# Shaping a nanobody around a loop phenylalanine

A phenylalanine sits on a loop of our target, a transcriptional regulator, where all three binding loops (CDRs) of a nanobody converge. Around it lie a tyrosine, the edge of a strand and a pair of helical tryptophans.

Target sequence: MGGLMHSTTTAFTHRGYLLNCAPARASDGSFQPYVVISRSSDGELVANRFFPSDLHFNDEDSAIAHARDWAVRWIDASSLTI

Starting nanobody: QVQLQESGGGLVQPGGSLRLSCAASGDTSGINVMGWYRQAPGHQRELVAVKFNEDFIGYTESVKGRFTISRDNARKMVYLQMNSLKPEDTAVYYCNAGRARDGLVILRENLYWGQGTQVTVSS

Co-folded model of the target and the binder:
Amino acid sequence: MGGLMHSTTTAFTHRGYLLNCAPARASDGSFQPYVVISRSSDGELVANRFFPSDLHFNDEDSAIAHARDWAVRWIDASSLTI
Amino acid sequence: QVQLQESGGGLVQPGGSLRLSCAASGDTSGINVMGWYRQAPGHQRELVAVKFNEDFIGYTESVKGRFTISRDNARKMVYLQMNSLKPEDTAVYYCNAGRARDGLVILRENLYWGQGTQVTVSS
């Protein structure tokens, strides 16, 4: 396995959901945030979120964080709605 | 109701190519997300490629540079061109389609699936 130098964590868990936040890569090398949300217990796909098309980040970690932060807030809000 | 039908799967040698097709029929108004997922035996279904409008195309890392998603709105078709195929690409490939609102697709409410087409990469 490679070391910590190449490893960028793109998947997270929150309240029983898996958040796959691997960004899309634009032609200019920048990163577009994107998230796929599934249920941890059975892998059932729950939602995809596409962010505004002009939202690009120069570094991968920023795009990941943006998508993760949105997904966490979305899950929290959806839990309140039942 | 939207119906999706995949075609184009098959058996191919490593290094080969396949083009998957997905035909959409029924009430396709508002469909702005189309994509491909795959599922190998004993694994969860995983994203392969997704296209949202003209501005967003996403691929899972293992297929970048080898697979290309495209869409023909006039024919109500989406395609997956698969080049440089590897044994690890072996799976049932599913087309999906959905209606995103503010970039969000909730799968149980706004996403439709085809029945799948088998792709087998073996020497």

Every structure and binding effect here is computed, not measured. Numbering runs sequentially along each chain and follows no antibody scheme.

That phenylalanine is target F50. At the start, binder V33 from CDR1 and V50, F52 and F56 from CDR2 rest against it, with V50 and F56 also touching target Y34. CDR3 runs alongside the target's strand, making backbone hydrogen bonds to V46, N48 and F50 and reaching toward W70 and W74. Each trial mutates the best design so far, called the parent, and is compared with it.

## CDR2 and the patch around target Y34

Trial 1. What is the impact of G58F on binding strength?

Result: Predicted binding strength increases greatly, and this variant becomes the parent. The CDR2 glycine only grazes target A24, whereas phenylalanine lies against A22, P23, A24 and Y34. The gain probably comes from burying this largely nonpolar patch. Contacts shift elsewhere too: framework Q44 meets target D42 and G43, framework Y37 leaves target L45, and CDR3 slips along the strand, moving binder L107 onto target W74.

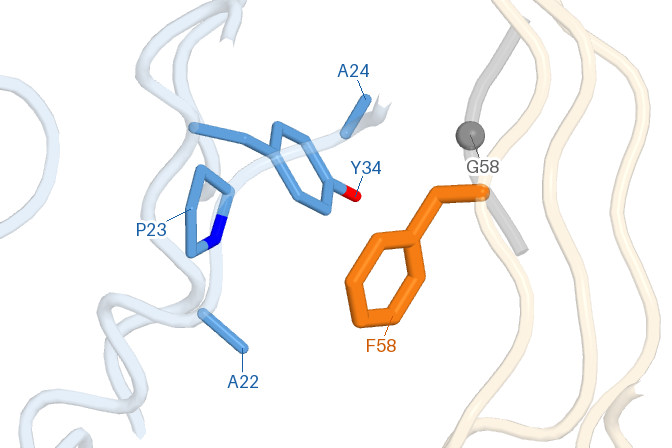
G58F beside target A22, P23, A24 and Y34, with the old side chain gray, the new one orange and target residues blue. Throughout, dashed lines are the polar contacts of just the one model drawn; the text follows the consensus of the predictions, so the two can differ.

Trial 2. How does D55E with F58S rate: better binder, worse binder, or equivalent?

Result: A worse binder in the prediction, so the parent stays. Serine keeps contact with target Y34 but gives up A22, P23 and A24, while binder position 55 loses its faint touch on target Q32. The missing ring is the likelier cause.

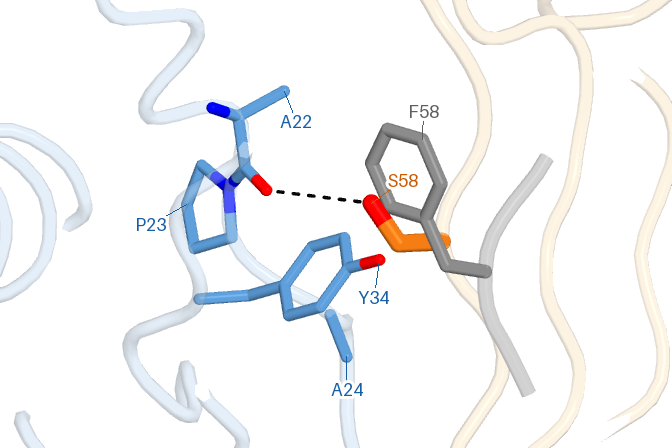
F58S with target A22, P23, A24 and Y34.

Trial 3. Is binding better after F58D and I106V, or not?

Result: No, it is predicted to be far worse. The variant cannot be placed reliably on the target, leaving only the parent's contacts to reason from. Aspartate would bring a charge to the nonpolar patch, and valine trims a CDR3 side chain that leans on target F50. Either could contribute.

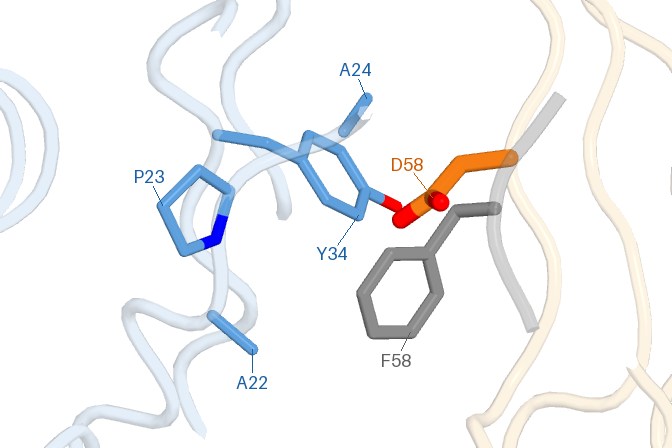
F58D with target A22, P23, A24 and Y34.

Trial 4. What do F52I, F58M and I106G do to binding strength?

Result: Computed binding strength falls sharply. No dependable bound structure emerges. In the parent, binder F52 and I106 both touch target F50, so these mutations may uncover that ring just as a flexible methionine replaces the flat surface against target Y34.

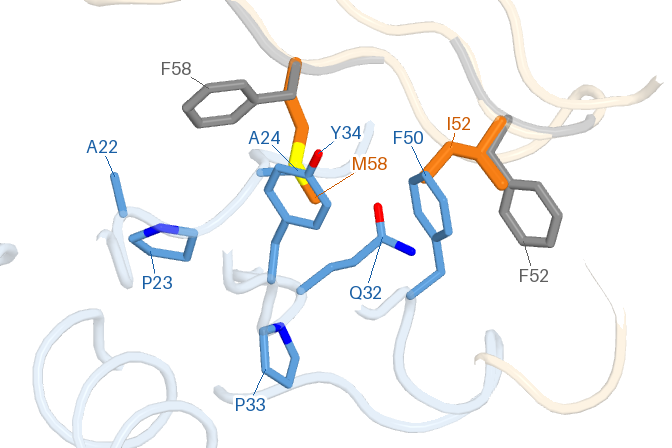
F58M and F52I overlaid on the parent's pose, near target A22, P23, A24, Y34 and F50.

## Where CDR2 and CDR3 meet target F50

Trial 5. Do V50R, D102Y and L107F make a better binder, a worse one, or an equivalent?

Result: A much worse binder, as modelled. Its placement is uncertain. Binder V50 normally nestles against target Y34 and F50, where a long, charged arginine probably fits poorly. Tyrosine could also disturb binder D102's hydrogen bonds to target S53, and phenylalanine adds bulk beside target W74.

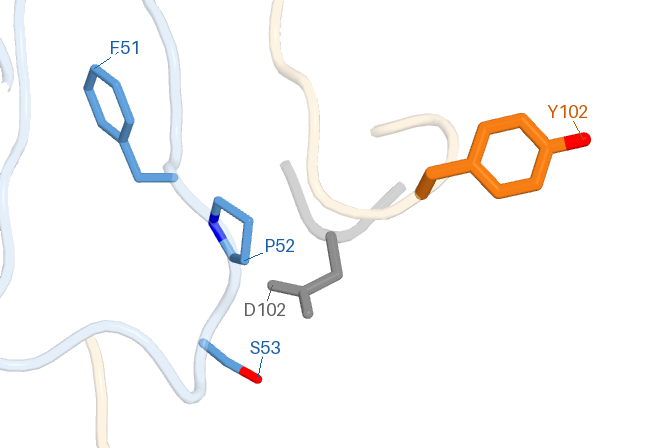
D102Y overlaid on the parent's pose, near target F51, P52 and S53.

Trial 6. Does binding improve with V50D and F56S, or not?

Result: No, predicted binding is far worse. Binder D50 now hydrogen-bonds to target Y34, binder S56 to target Q32, and the backbone of binder I57 to that of target R25. However, both mutated positions lose their packing on target Y34 and F50. New polar bonds, which must compete with water, seem a poor exchange for covering these rings.

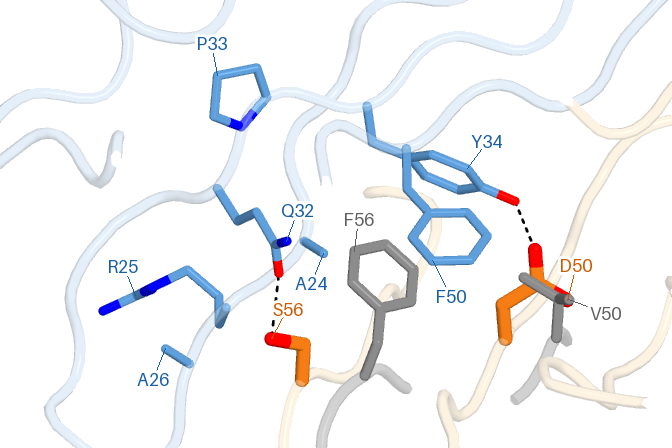
F56S and V50D among target A24, R25, Q32, Y34 and F50.

Trial 7. How do V105G and L111I affect binding strength?

Result: Predicted strength drops steeply. The new contacts cannot be determined, but in the parent V105 sits against target R49, W70 and W74, while binder L111 only brushes target L45. That makes the glycine the stronger suspect, since it removes packing and may loosen CDR3.

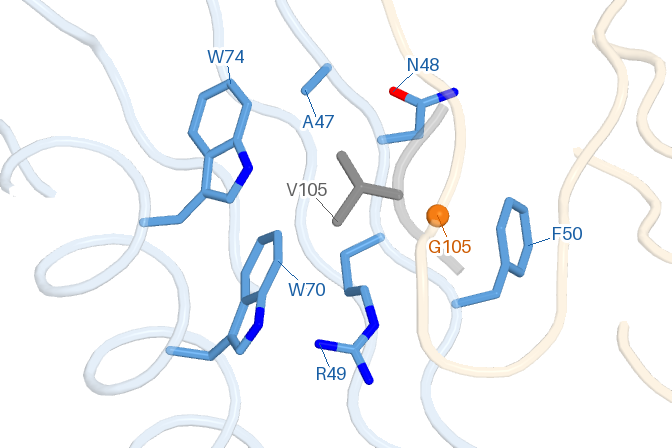
V105G with target N48, R49, W70 and W74.

Trial 8. Is G103L a better binder, a worse binder, or equivalent?

Result: A far worse binder by prediction. This mutation alone leaves the nanobody without a convincing fit. Binder G103 uses its backbone to hydrogen-bond with target R49 and F50. Glycine permits close approaches and unusual backbone angles, and leucine plausibly interferes with one or both.

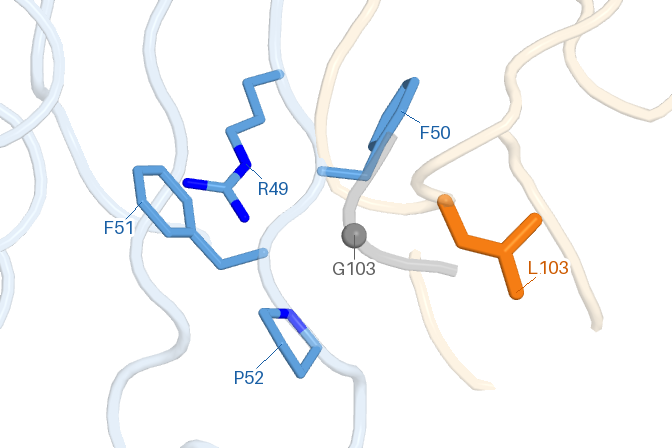
G103L overlaid on the parent's pose, beside target R49, F50, F51 and P52.

Trial 9. Is binding better after A100Y, D102E and G103V, or not?

Result: No, it is computed to be much worse. Again the bound arrangement is unresolved. A branched valine at binder position 103 may repeat leucine's problem, though tyrosine also adds bulk near target F50, and glutamate lengthens a residue that bonds to target S53.

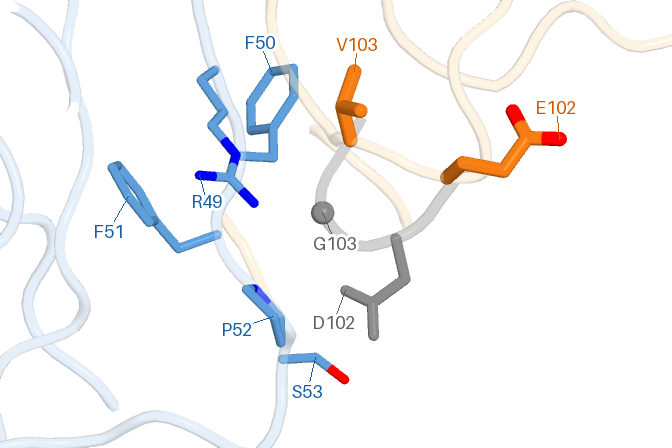
D102E and G103V overlaid on the parent's pose, along target R49 to S53.

Trial 10. What is the impact of F52V with D55F?

Result: Modelled binding strength decreases greatly. Valine shortens a side chain that rests on target F50, and phenylalanine puts a large hydrophobic group at the rim, where aspartate hardly reaches target Q32. Without a trustworthy structure, the cause stays open.

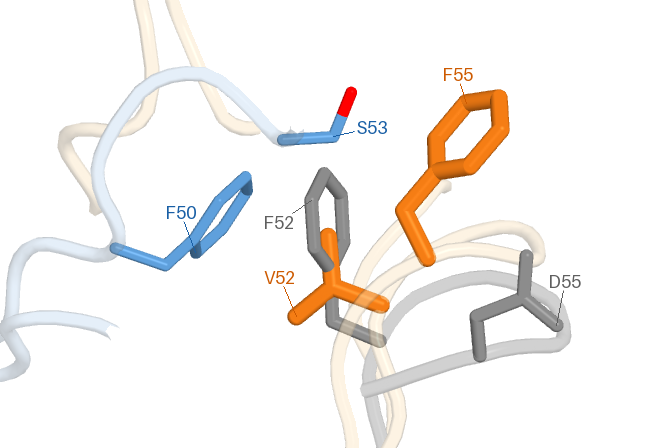
F52V and D55F with target F50 and S53.

## The strand edge and the tryptophans

Trial 11. Taking F52K, D55S and L107V together: better binder, worse binder, or equivalent?

Result: A better binder in the prediction, and all three mutations carry forward. Binder position 107 leaves target W74 to lie against L45, V46 and A47, pairing backbones with V46. Binder V105 pairs with target N48 again, while binder D102 loses its bonds to target S53.

This restores the strand alignment of the starting design. Valine's preference for strands may help, although leucine can adopt the same alignment and no mutation is tested alone. Binder K52 still touches target F50, presumably through its hydrocarbon stem, and binder S55 stays peripheral.

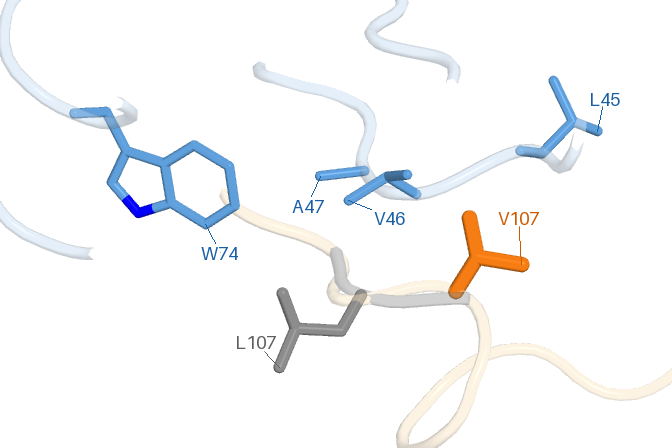
L107V with target L45, V46, A47 and W74.

Trial 12. Do F58G and V107G improve binding, or not?

Result: No, binding is expected to be far worse. No reliable complex is found. The glycines remove side chains from both the target's Y34 patch and its L45 to A47 stretch, probably weakening two separate footholds.

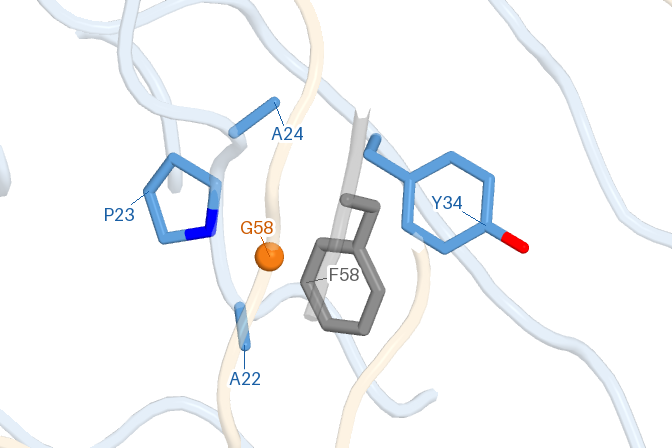
F58G with target A22, P23, A24 and Y34.

Trial 13. What happens to binding strength with L104I and L111S?

Result: Predicted strength rises greatly, giving a new parent. Binder L104 touches target W70 and W74, whereas isoleucine keeps only W70. Binder position 111 has no lasting target contact before or after. These contacts do not explain the gain, and the credit belongs to the pair.

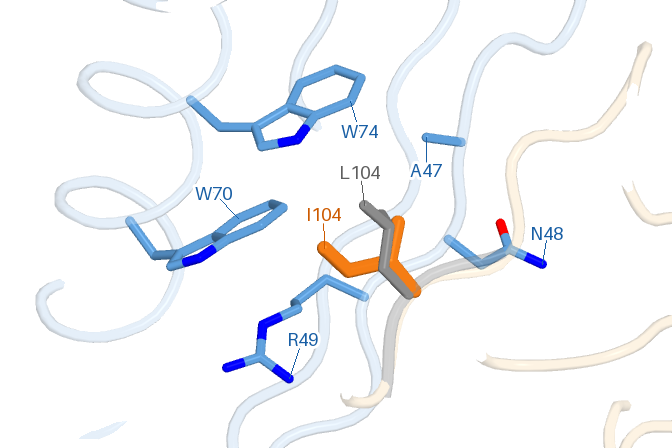
L104I with target R49, W70 and W74.

Trial 14. Do F58W, G103H and I104T give a better, worse or equivalent binder?

Result: A far worse binder, as computed. Binder W58 hydrogen-bonds to the backbone of target A22 and keeps A24 and Y34, but no longer covers P23. In CDR3, H103 leans on target P52, and the backbone bond to target F50 passes to T104, which leaves target W70. A displaced CDR3, an oversized ring at 58, or both could be responsible.

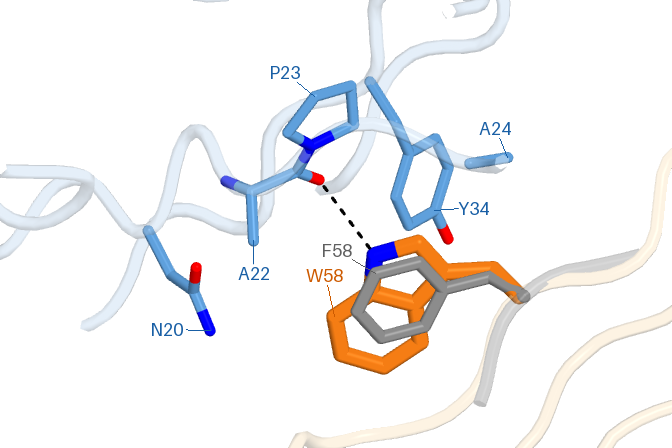
F58W with target N20, A22, P23, A24 and Y34.

Trial 15. Is binding better after I104V, or not?

Result: Not better; predicted binding is about unchanged, and the parent keeps isoleucine. Valine also rests on target W70, suggesting that isoleucine's extra carbon adds little here.

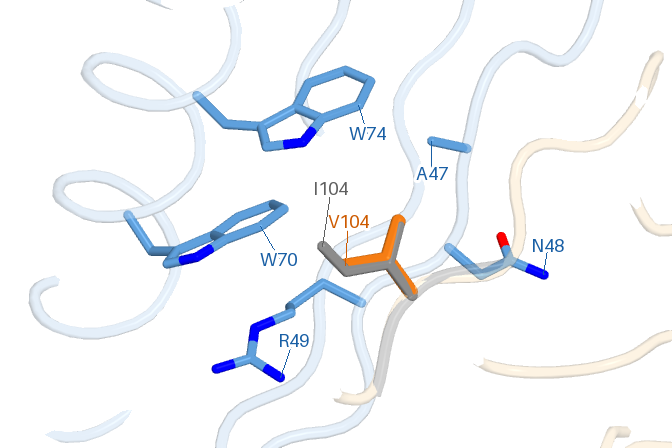
I104V with target R49, W70 and W74.

## The CDR2 rim and the CDR3 strand

Trial 16. What is the impact of S55E on binding strength?

Result: Modelled strength is essentially unaffected, so serine stays. Serine skims target Q32 and S53, while glutamate settles against S53. A closer contact at this polar rim apparently brings little net benefit. It also supports the suspicion that F58S drives the loss in trial 2.

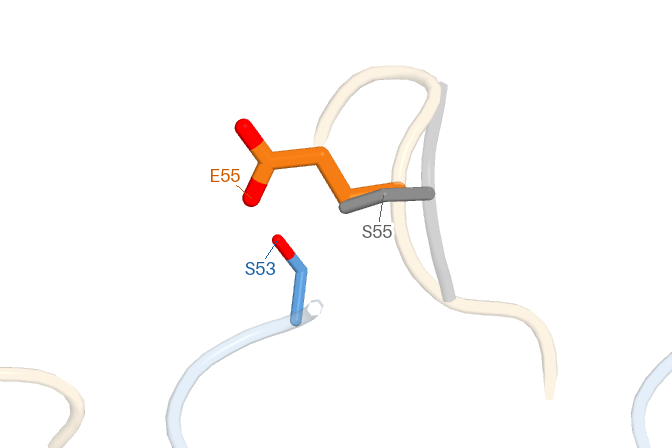
S55E beside target S53.

Trial 17. How does I104Y with V107I rate: better, worse, or equivalent?

Result: A much worse binder by prediction. Binder Y104 leaves target W70 and only grazes N48, R49 and F50. Binder I107 moves from the strand to target W74, losing its backbone bond to V46, and binder V105 loses its bond to target N48. The larger side chains appear to shift CDR3 toward the alignment it had before trial 11, though their effects cannot be separated.

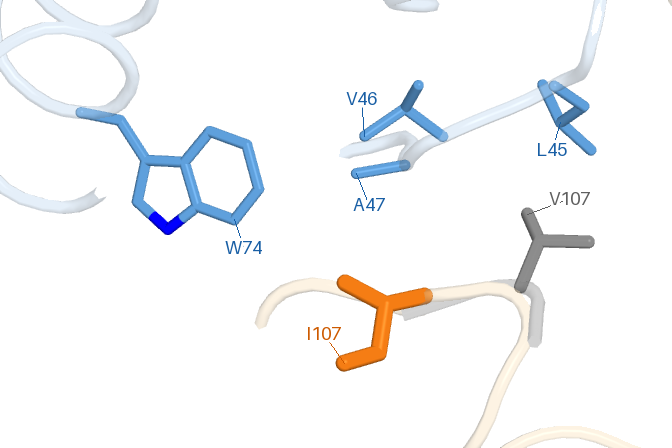
V107I with target L45, V46, A47 and W74.

Trial 18. Does F56Y make binding better, or not?

Result: No, it is predicted to be far worse. Tyrosine keeps target Q32 and F50, meets F51 and S53, and hydrogen-bonds to the backbone of F51 and P52, but abandons A24 and Y34. Binder Y37 also loses its hydrogen bond to target N48. Accommodating the hydroxyl seems to pull the ring from its nonpolar seat, trading packing for polar bonds as in trial 6.

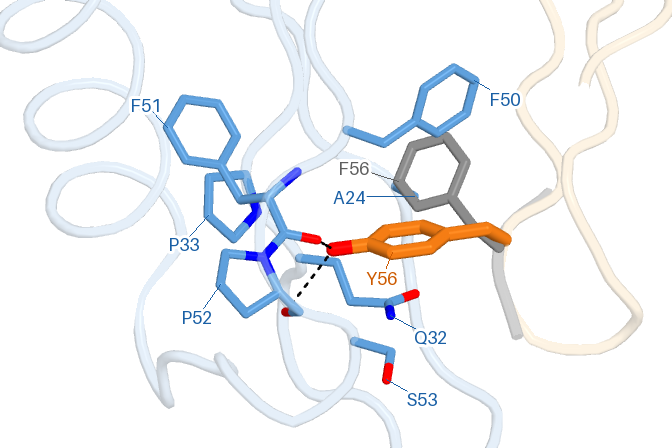
F56Y among target A24, Q32, F50, F51, P52 and S53.

## What this target wants

The best design comes from trial 13. It carries F52K, D55S, G58F, L104I, L107V and L111S, has a confidently modelled interface, and is predicted to bind far better than the start.

Final sequence: QVQLQESGGGLVQPGGSLRLSCAASGDTSGINVMGWYRQAPGHQRELVAVKKNESFIFYTESVKGRFTISRDNARKMVYLQMNSLKPEDTAVYYCNAGRARDGIVIVRENSYWGQGTQVTVSS

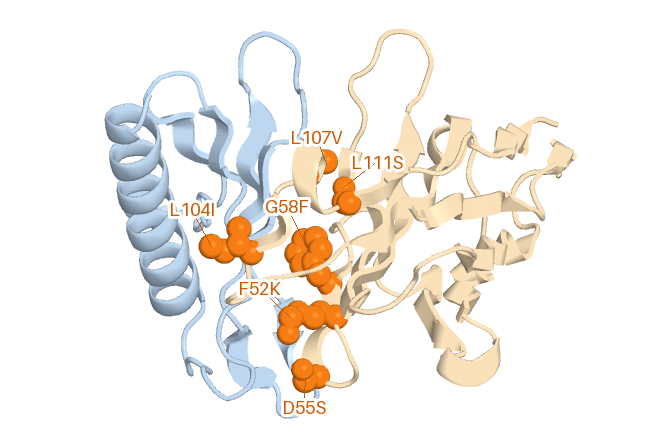
The final complex, with the target pale blue, the binder pale orange and side chains that differ from the start as orange spheres.

The predictions favor nonpolar cover over target F50, Y34 and A22 to A24, supplied by phenylalanines at binder positions 56 and 58 and a compact valine at 50. Single mutations support both phenylalanines, while the case for valine rests on combined changes. Binder position 52 can meet target F50 with phenylalanine or lysine, and position 55 accepts serine or glutamate about equally.

In CDR3, they favor backbone pairing with target V46, N48 and F50. That goes with glycine at binder position 103, isoleucine or valine at 104 against target W70 and, on less direct evidence, branched hydrophobic residues at 105 to 107, with valine at 107.

The changes to avoid, by these predictions, are adding a side chain at binder position 103, stripping the CDR3 strand down to glycine or crowding it with aromatics, and giving up packing on the target's rings in exchange for hydrogen bonds.